The target was a bacterial ORF6N domain-containing protein.

Target sequence: MKELIPVETIEKRIYLIRGQKIMLDRDLAELYEVETRVLNQAVQRNVERFPEDFMFSLNREEIMRISQIVISSGDPEKAPLKFSKNVSVFTEQGVAMLSSVLNSTRAIQVNIAIMRTFVKLREMLSANKELAHKLTLLEDRIEKHDGEIKVIFNAIRQLMTPPETKKRKIGFEVRESRPRYGASGRKRPR

Starting minibinder sequence: SKLEELVRAFNRKFREDDELIEEVEEAAKGNPGGEFLLEQFKTWYNYIKKKKKAKLRELLRKAAQ

Folding the sequences together gives this model.
Amino acid sequence: MKELIPVETIEKRIYLIRGQKIMLDRDLAELYEVETRVLNQAVQRNVERFPEDFMFSLNREEIMRISQIVISSGDPEKAPLKFSKNVSVFTEQGVAMLSSVLNSTRAIQVNIAIMRTFVKLREMLSANKELAHKLTLLEDRIEKHDGEIKVIFNAIRQLMTPPETKKRKIGFEVRESRPRYGASGRKRPR
Amino acid sequence: SKLEELVRAFNRKFREDDELIEEVEEAAKGNPGGEFLLEQFKTWYNYIKKKKKAKLRELLRKAAQ
């Protein structure tokens, strides 16, 4: 029998999400040569074996993140990922559990190759603890980044929004006890 | 001006992230597992940066109207 999928092929299907190395349900299904639906049905029949640290669903931002990685790698078959509503992912231990619910010689052999790939990746990272720490800091920084940018965008929008007090001619009676000079309420710059 | 200050703050956030990425690149040198994961982060980061810069340009264009 021909040897299984090369380690390099499996490595390209491993992503870092929530500080965890994970694989997509559809990539696993492809490797096992089953339909994604069949894989997910087997998992559902055995859901008690897949707690949240074994398997979880991606949120929209996480789906878009992986979609960008896939598109950048030039794999057009994976481009529809960004339109998917439900994407389940499996951690290393989740993939290990998949061998207990997929009953075929193919699934066993593929699972062994996947486990060896996870071990190889862990060994590479553990040989450089400084690197592992810095990658964690980078993930945290990127996750926080969106909030900081939103604060800046909101501040810019506030600069473009006229203050409550309007110029004398617009929307208000001249009988106000203290007329406002336009310094507090310039409309949009133009 | 306040607008110019906000644009500089925007650019500073990405400059700080670029510096961290450069530190991680140096630390990952010669470590294929680290380089692999870093390329995934850089791909996502560059997408976010492009998207946020496009949003900033849209806001500034509206301000010029």

All structures and effects described here were predicted by a structural model and have not been verified by measurement.

## Mutant 1

The starting binder, the first parent sequence, received F14->N in helix 1 and Q40->F in helix 2. F14 had touched target H145, while Q40 had contacted target Y15 and I69 and hydrogen-bonded to the I14 backbone. With these swaps, the binder was predicted to grip the target far worse. No reliable pose emerged. Phenylalanine cannot replace that hydrogen bond, although either swap could have been responsible.

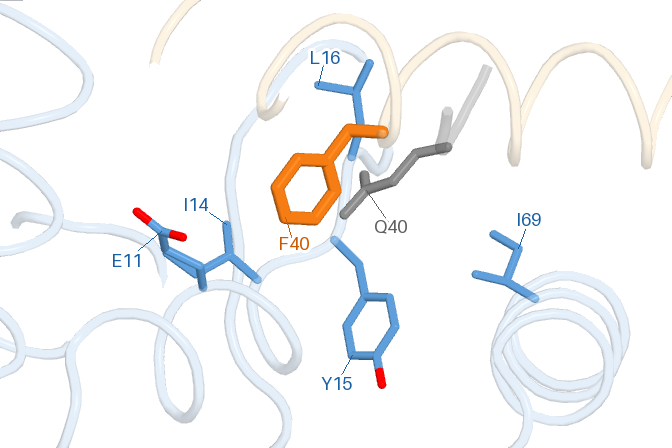
Q40->F is shown with the old side chain gray, the new one orange, and target I14, Y15, L16 and I69 blue. Each close-up shows one of several predicted models, with close polar atoms joined by dashes; the discussion ignores those that don't recur across predictions.

## Mutant 2

A63->I and Q65->R altered the binder's C-terminal end, where A63 had touched target M160 and Q65 had no lasting partner. The pair was expected to leave binding about as it was, and was not retained. I63 still met M160 and R65 remained free, suggesting that the interface had hardly changed.

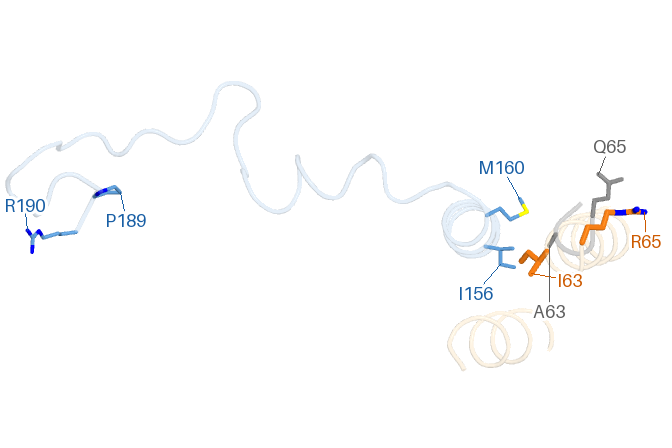
A63->I and Q65->R are shown with target I156, M160, P189 and R190.

## Mutant 3

L37->K and L56->K replaced helix 2 leucines that had rested against target L125 and L135, and target F153, respectively. The computed outcome was a strongly destabilized complex. The binder could not be placed with confidence, probably because burying charge against hydrophobic side chains is costly.

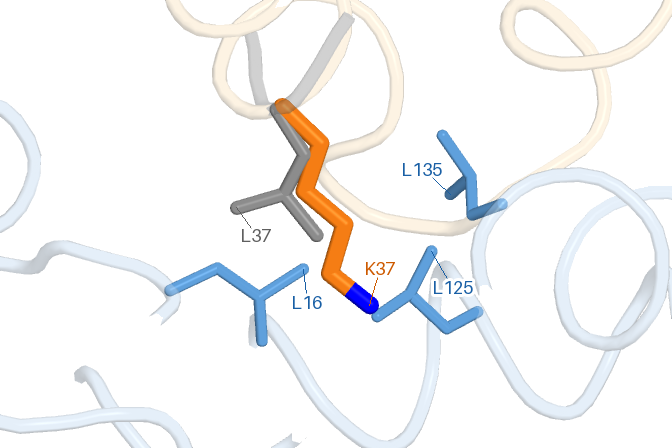
L37->K is shown laid onto the parent's pose, with target L16, L125 and L135.

## Mutant 4

T43->L and L56->Y changed helix 2 residues that had contacted target S72 and F153, respectively. In simulations, this mutant was predicted to bind less favorably than the parent sequence. Its pose was uncertain, so contacts could not show whether losing a small polar residue or adding a bulky ring mattered more.

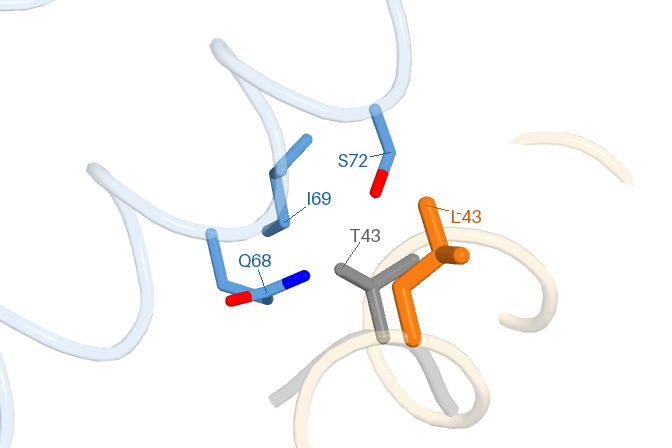
T43->L is shown with target Q68, I69 and S72.

## Mutant 5

F14->M and A27->L both lay in helix 1. F14 had touched target H145, and A27 had contacted target L131 and made a backbone hydrogen bond to target N128. With these swaps, the binder was predicted to grip better, and it became the parent sequence. M14 only grazed target I149, while L27 reached target E130 and K134. Leucine may have covered the nonpolar stems of those charged residues, but neither swap was tested alone.

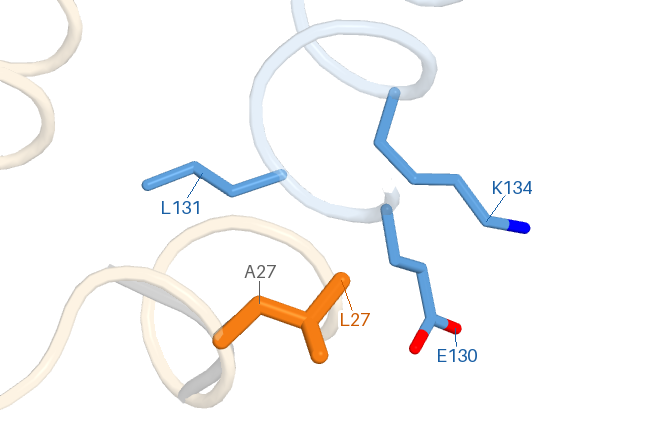
A27->L is shown with target E130, L131 and K134.

## Mutant 6

K55->F and A63->T were made in helix 2. K55 had lain against target F153, near the like-charged R157, and A63 against target M160. The swaps were expected to leave binding essentially as it was, and were not kept. F55 still met F153, while T63 only brushed M160. Any relief of charge repulsion was perhaps small or offset by the looser contact.

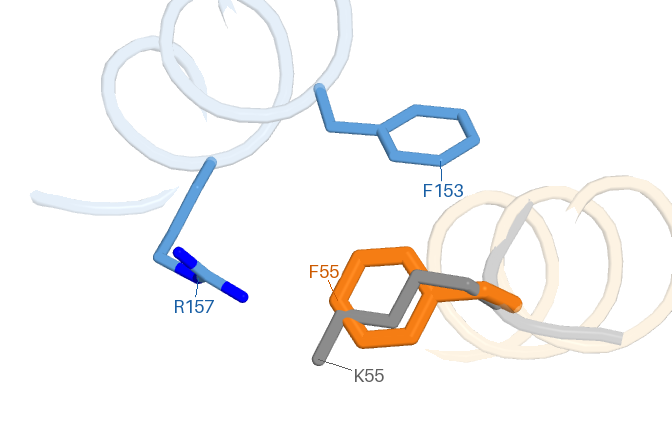
K55->F is shown with target F153 and R157.

## Mutant 7

L20->I in helix 1 accompanied Q40->Y. L20 had contacted target L138 and R141, and Q40 had bonded to the target I14 backbone beside Y15 and I69. The predicted outcome was a greatly destabilized complex. No dependable pose was found. An aromatic ring may again have fitted poorly at position 40, though the beta-branched isoleucine could also have disturbed packing.

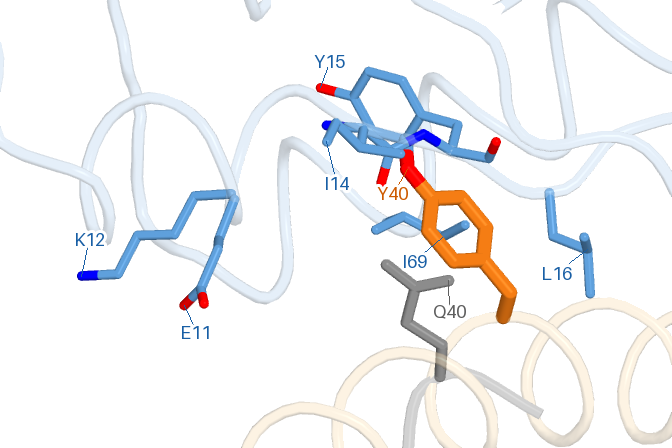
Q40->Y is shown with target I14, Y15, L16 and I69.

## Mutant 8

F10->V and L27->H changed helix 1, where F10 had touched target I149 and F153, and L27 target E130 and K134. In simulations, the mutant was predicted to bind about as favorably as the parent sequence, which was retained. V10 kept both partners and added target I152, whereas H27 only skimmed K134. Position 10 thus appeared not to require an aromatic ring.

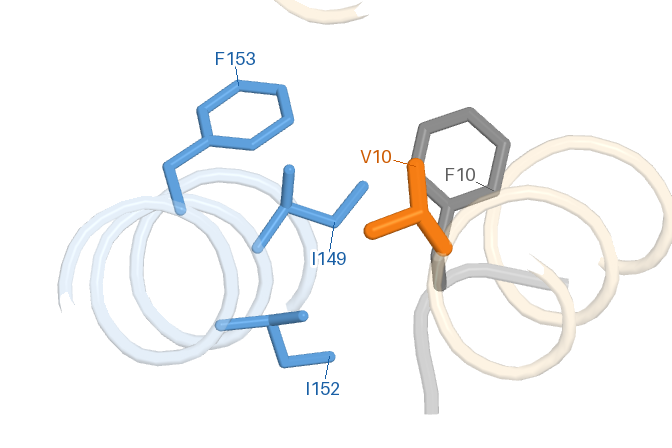
F10->V is shown with target I149, I152 and F153.

## Mutant 9

K55->R and L56->M replaced helix 2 neighbors that had both leaned on target F153. With these swaps, the binder was predicted to grip about the same, and neither was kept. Both still touched F153, R55 stayed near the positive target R157, and M56 also reached target I156. Preserving charge and hydrophobicity probably explained the tolerance.

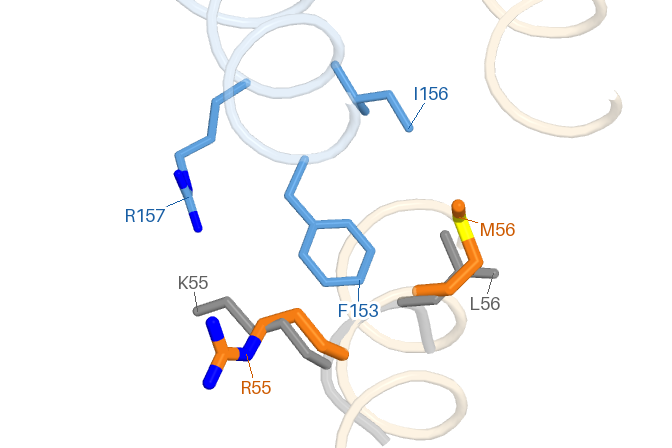
K55->R and L56->M are shown with target F153, I156 and R157.

## Mutant 10

E16->D in helix 1 was paired with N31->H in the loop between the helices. E16 had grazed target H145, while N31 had touched target L131 and hydrogen-bonded to the M124 backbone. The pair was expected to weaken binding greatly. D16 only brushed target R141 and H145, and H31 rested on target N128 without the hydrogen bond. Loss of that loop anchor was a plausible cause, though it was not isolated.

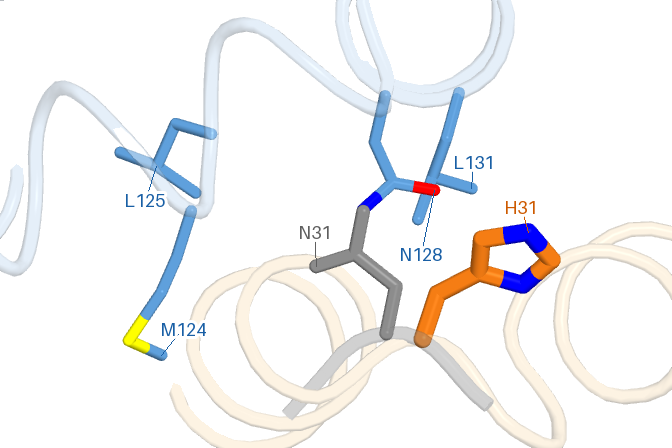
N31->H is shown with target M124, L125, N128 and L131.

## Mutant 11

G30->E changed a loop residue with no steady partner, and F36->G removed a helix 2 ring that had lain against target E11 and K12. The computed outcome was a severely destabilized complex. Neither new residue engaged the target, and binder L37 lost target L135. Lost packing, a helix loosened by glycine, or a loop deprived of glycine's flexibility could each have contributed.

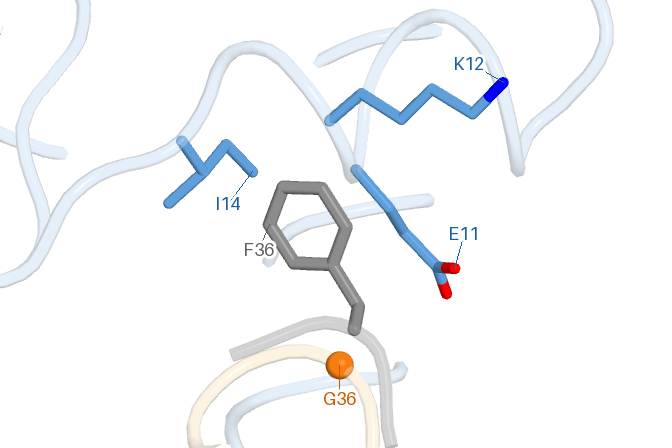
F36->G is shown with target E11, K12 and I14.

## Mutant 12

Q40->M and F41->L were adjacent in helix 2. Q40 had bonded to the target I14 backbone, and F41 had contacted target L138, E139 and I142. In simulations of the complex, this mutant was predicted to bind less favorably than the parent sequence. M40 still touched target Y15 and I69 but lacked the hydrogen bond, while L41 exchanged I142 for target L16. This suggested, without proving, that packing alone was insufficient at position 40.

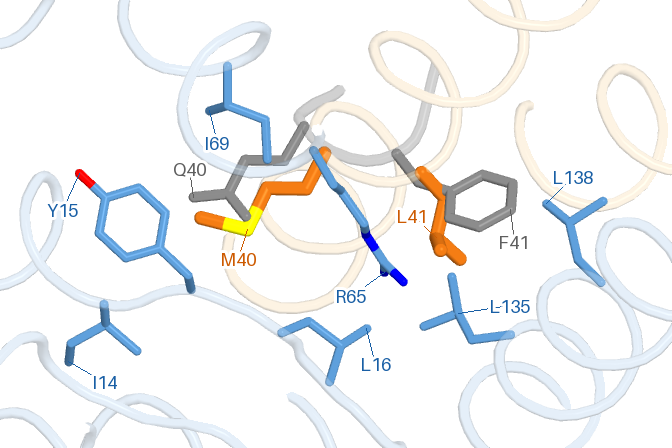
Q40->M and F41->L are shown with target I14, Y15, L16, I69 and L138.

## Mutant 13

L3->E and D17->E were made in helix 1. L3 had touched target I156, and D17 had contacted target I142 and hydrogen-bonded to target H145. With these swaps, the binder was predicted to grip worse. E17 preserved its contacts, but E3 left I156 and scarcely reached target L159, and binder N31 lost its bond to the target backbone. A charge at hydrophobic position 3 seemed the likelier cause.

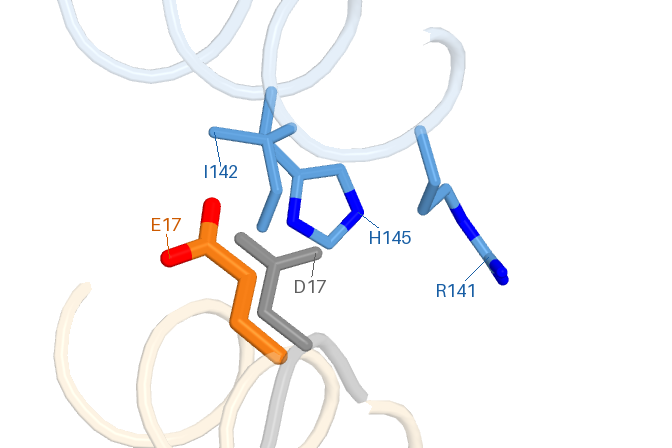
D17->E is shown with target R141, I142 and H145.

## Mutant 14

K13->H in helix 1 accompanied Y47->L in helix 2. K13 had formed a salt bridge with target E148 and touched H145 and I149, while Y47 had rested on target Q68. The swaps were expected to weaken binding sharply. H13 kept its neighbors but made a hydrogen bond in place of the salt bridge, and L47 made no lasting contact. Histidine is mostly neutral and leucine is shorter than tyrosine, so either loss may have mattered.

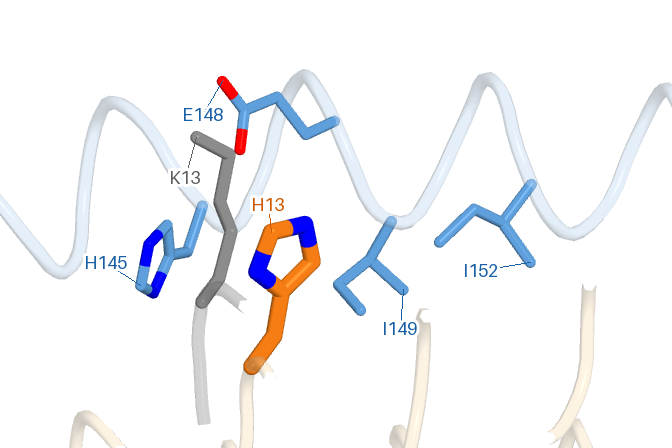
K13->H is shown with target H145, E148, I149 and I152.

## Mutant 15

A9->M and L20->W enlarged two helix 1 residues. A9 had grazed target I152, and L20 had contacted target L138 and R141. The predicted outcome was a complex of about unchanged stability, so the parent sequence stood. M9 settled against I152 and W20 kept leucine's partners, suggesting room for extra bulk but little benefit from it.

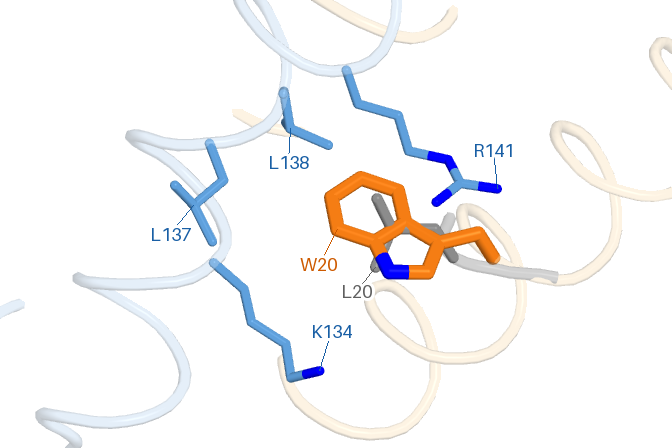
L20->W is shown with target K134, L137, L138 and R141.

## Mutant 16

L6->I in helix 1 was combined with P32->V at the start of helix 2. L6 had touched target I152, A155 and I156, and P32 target M124. In simulations, the mutant was predicted to bind far less favorably than the parent sequence. I6 lost only A155 and V32 still met M124, so the contacts did not explain so large an effect. Altered backbone preferences were one possibility.

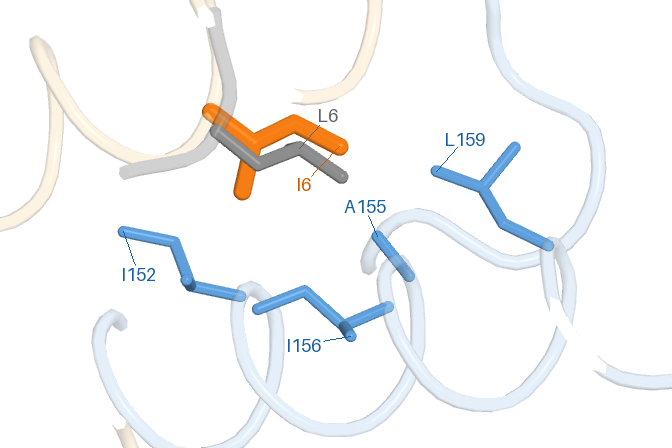
L6->I is shown with target I152, A155, I156 and L159.

## Mutant 17

F41->Q and A63->V both lay in helix 2. F41 had contacted target L138, E139 and I142, and A63 target M160. With these swaps, the binder was predicted to grip far better, and both were carried forward. Q41 lay against target L16 and L138 and hydrogen-bonded to target E139 and the L135 backbone, while V63 stayed on M160. Glutamine probably satisfied polar groups that phenylalanine could only cover. The neutral results of earlier mutants involving position 63 supported this reading, although neither swap was isolated.

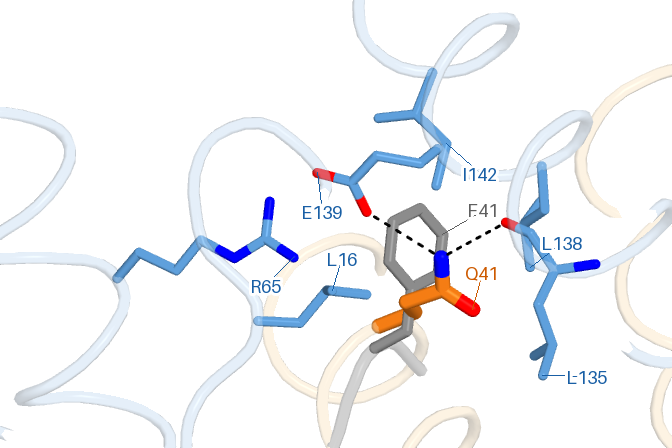
F41->Q is shown with target L16, L135, L138, E139 and I142.

## Final design

Mutant 17 was the best design overall. It carried F14->M, A27->L, F41->Q and A63->V, had a confidently modelled interface, and was predicted to bind far better than the starting binder.

Final sequence: SKLEELVRAFNRKMREDDELIEEVEELAKGNPGGEFLLEQQKTWYNYIKKKKKAKLRELLRKVAQ

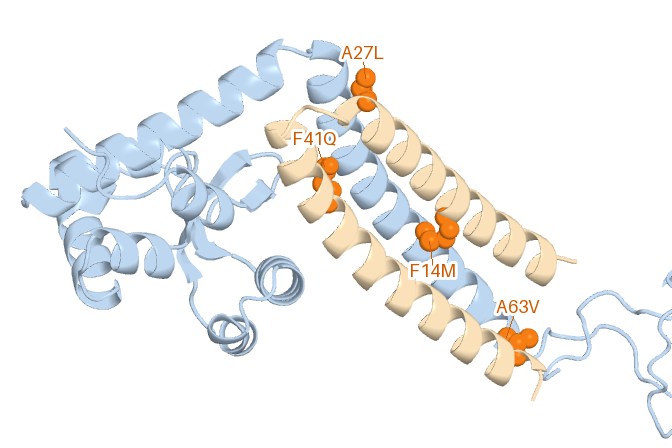
The whole final complex is shown with the target pale blue, the binder pale orange, and side chains that differ from the start as orange spheres.

## Preferences of the target

The predictions favored two helices with a hydrophobic face secured by polar anchors, although the paired swaps left individual roles inferred. Binder L3, L6, F10, L56 and L59 covered the target stretch from I149 to L159, while L20, V24, L27, L37 and L38 covered that from L125 to R141. Aromatic F36 and Y47 reached target E11 and Q68, respectively.

The favored anchors were amides at binder positions 31, 40 and 41, each bonded to the target backbone, with Q41 also engaging target E139. They were joined by lysine at 13 opposite target E148 and an acidic residue at 17 beside target H145. Binder positions 9, 10, 20, 27, 55 and 63 tolerated some variation, as did 56 with methionine.

The predictions argued against charges at binder positions 3, 37 and 56, aromatic or nonpolar replacements for Q40, and smaller side chains at 36 and 47. They also favored leaving L6, K13, N31 and P32 intact, since even swaps that preserved most contacts could accompany large computed losses in binding.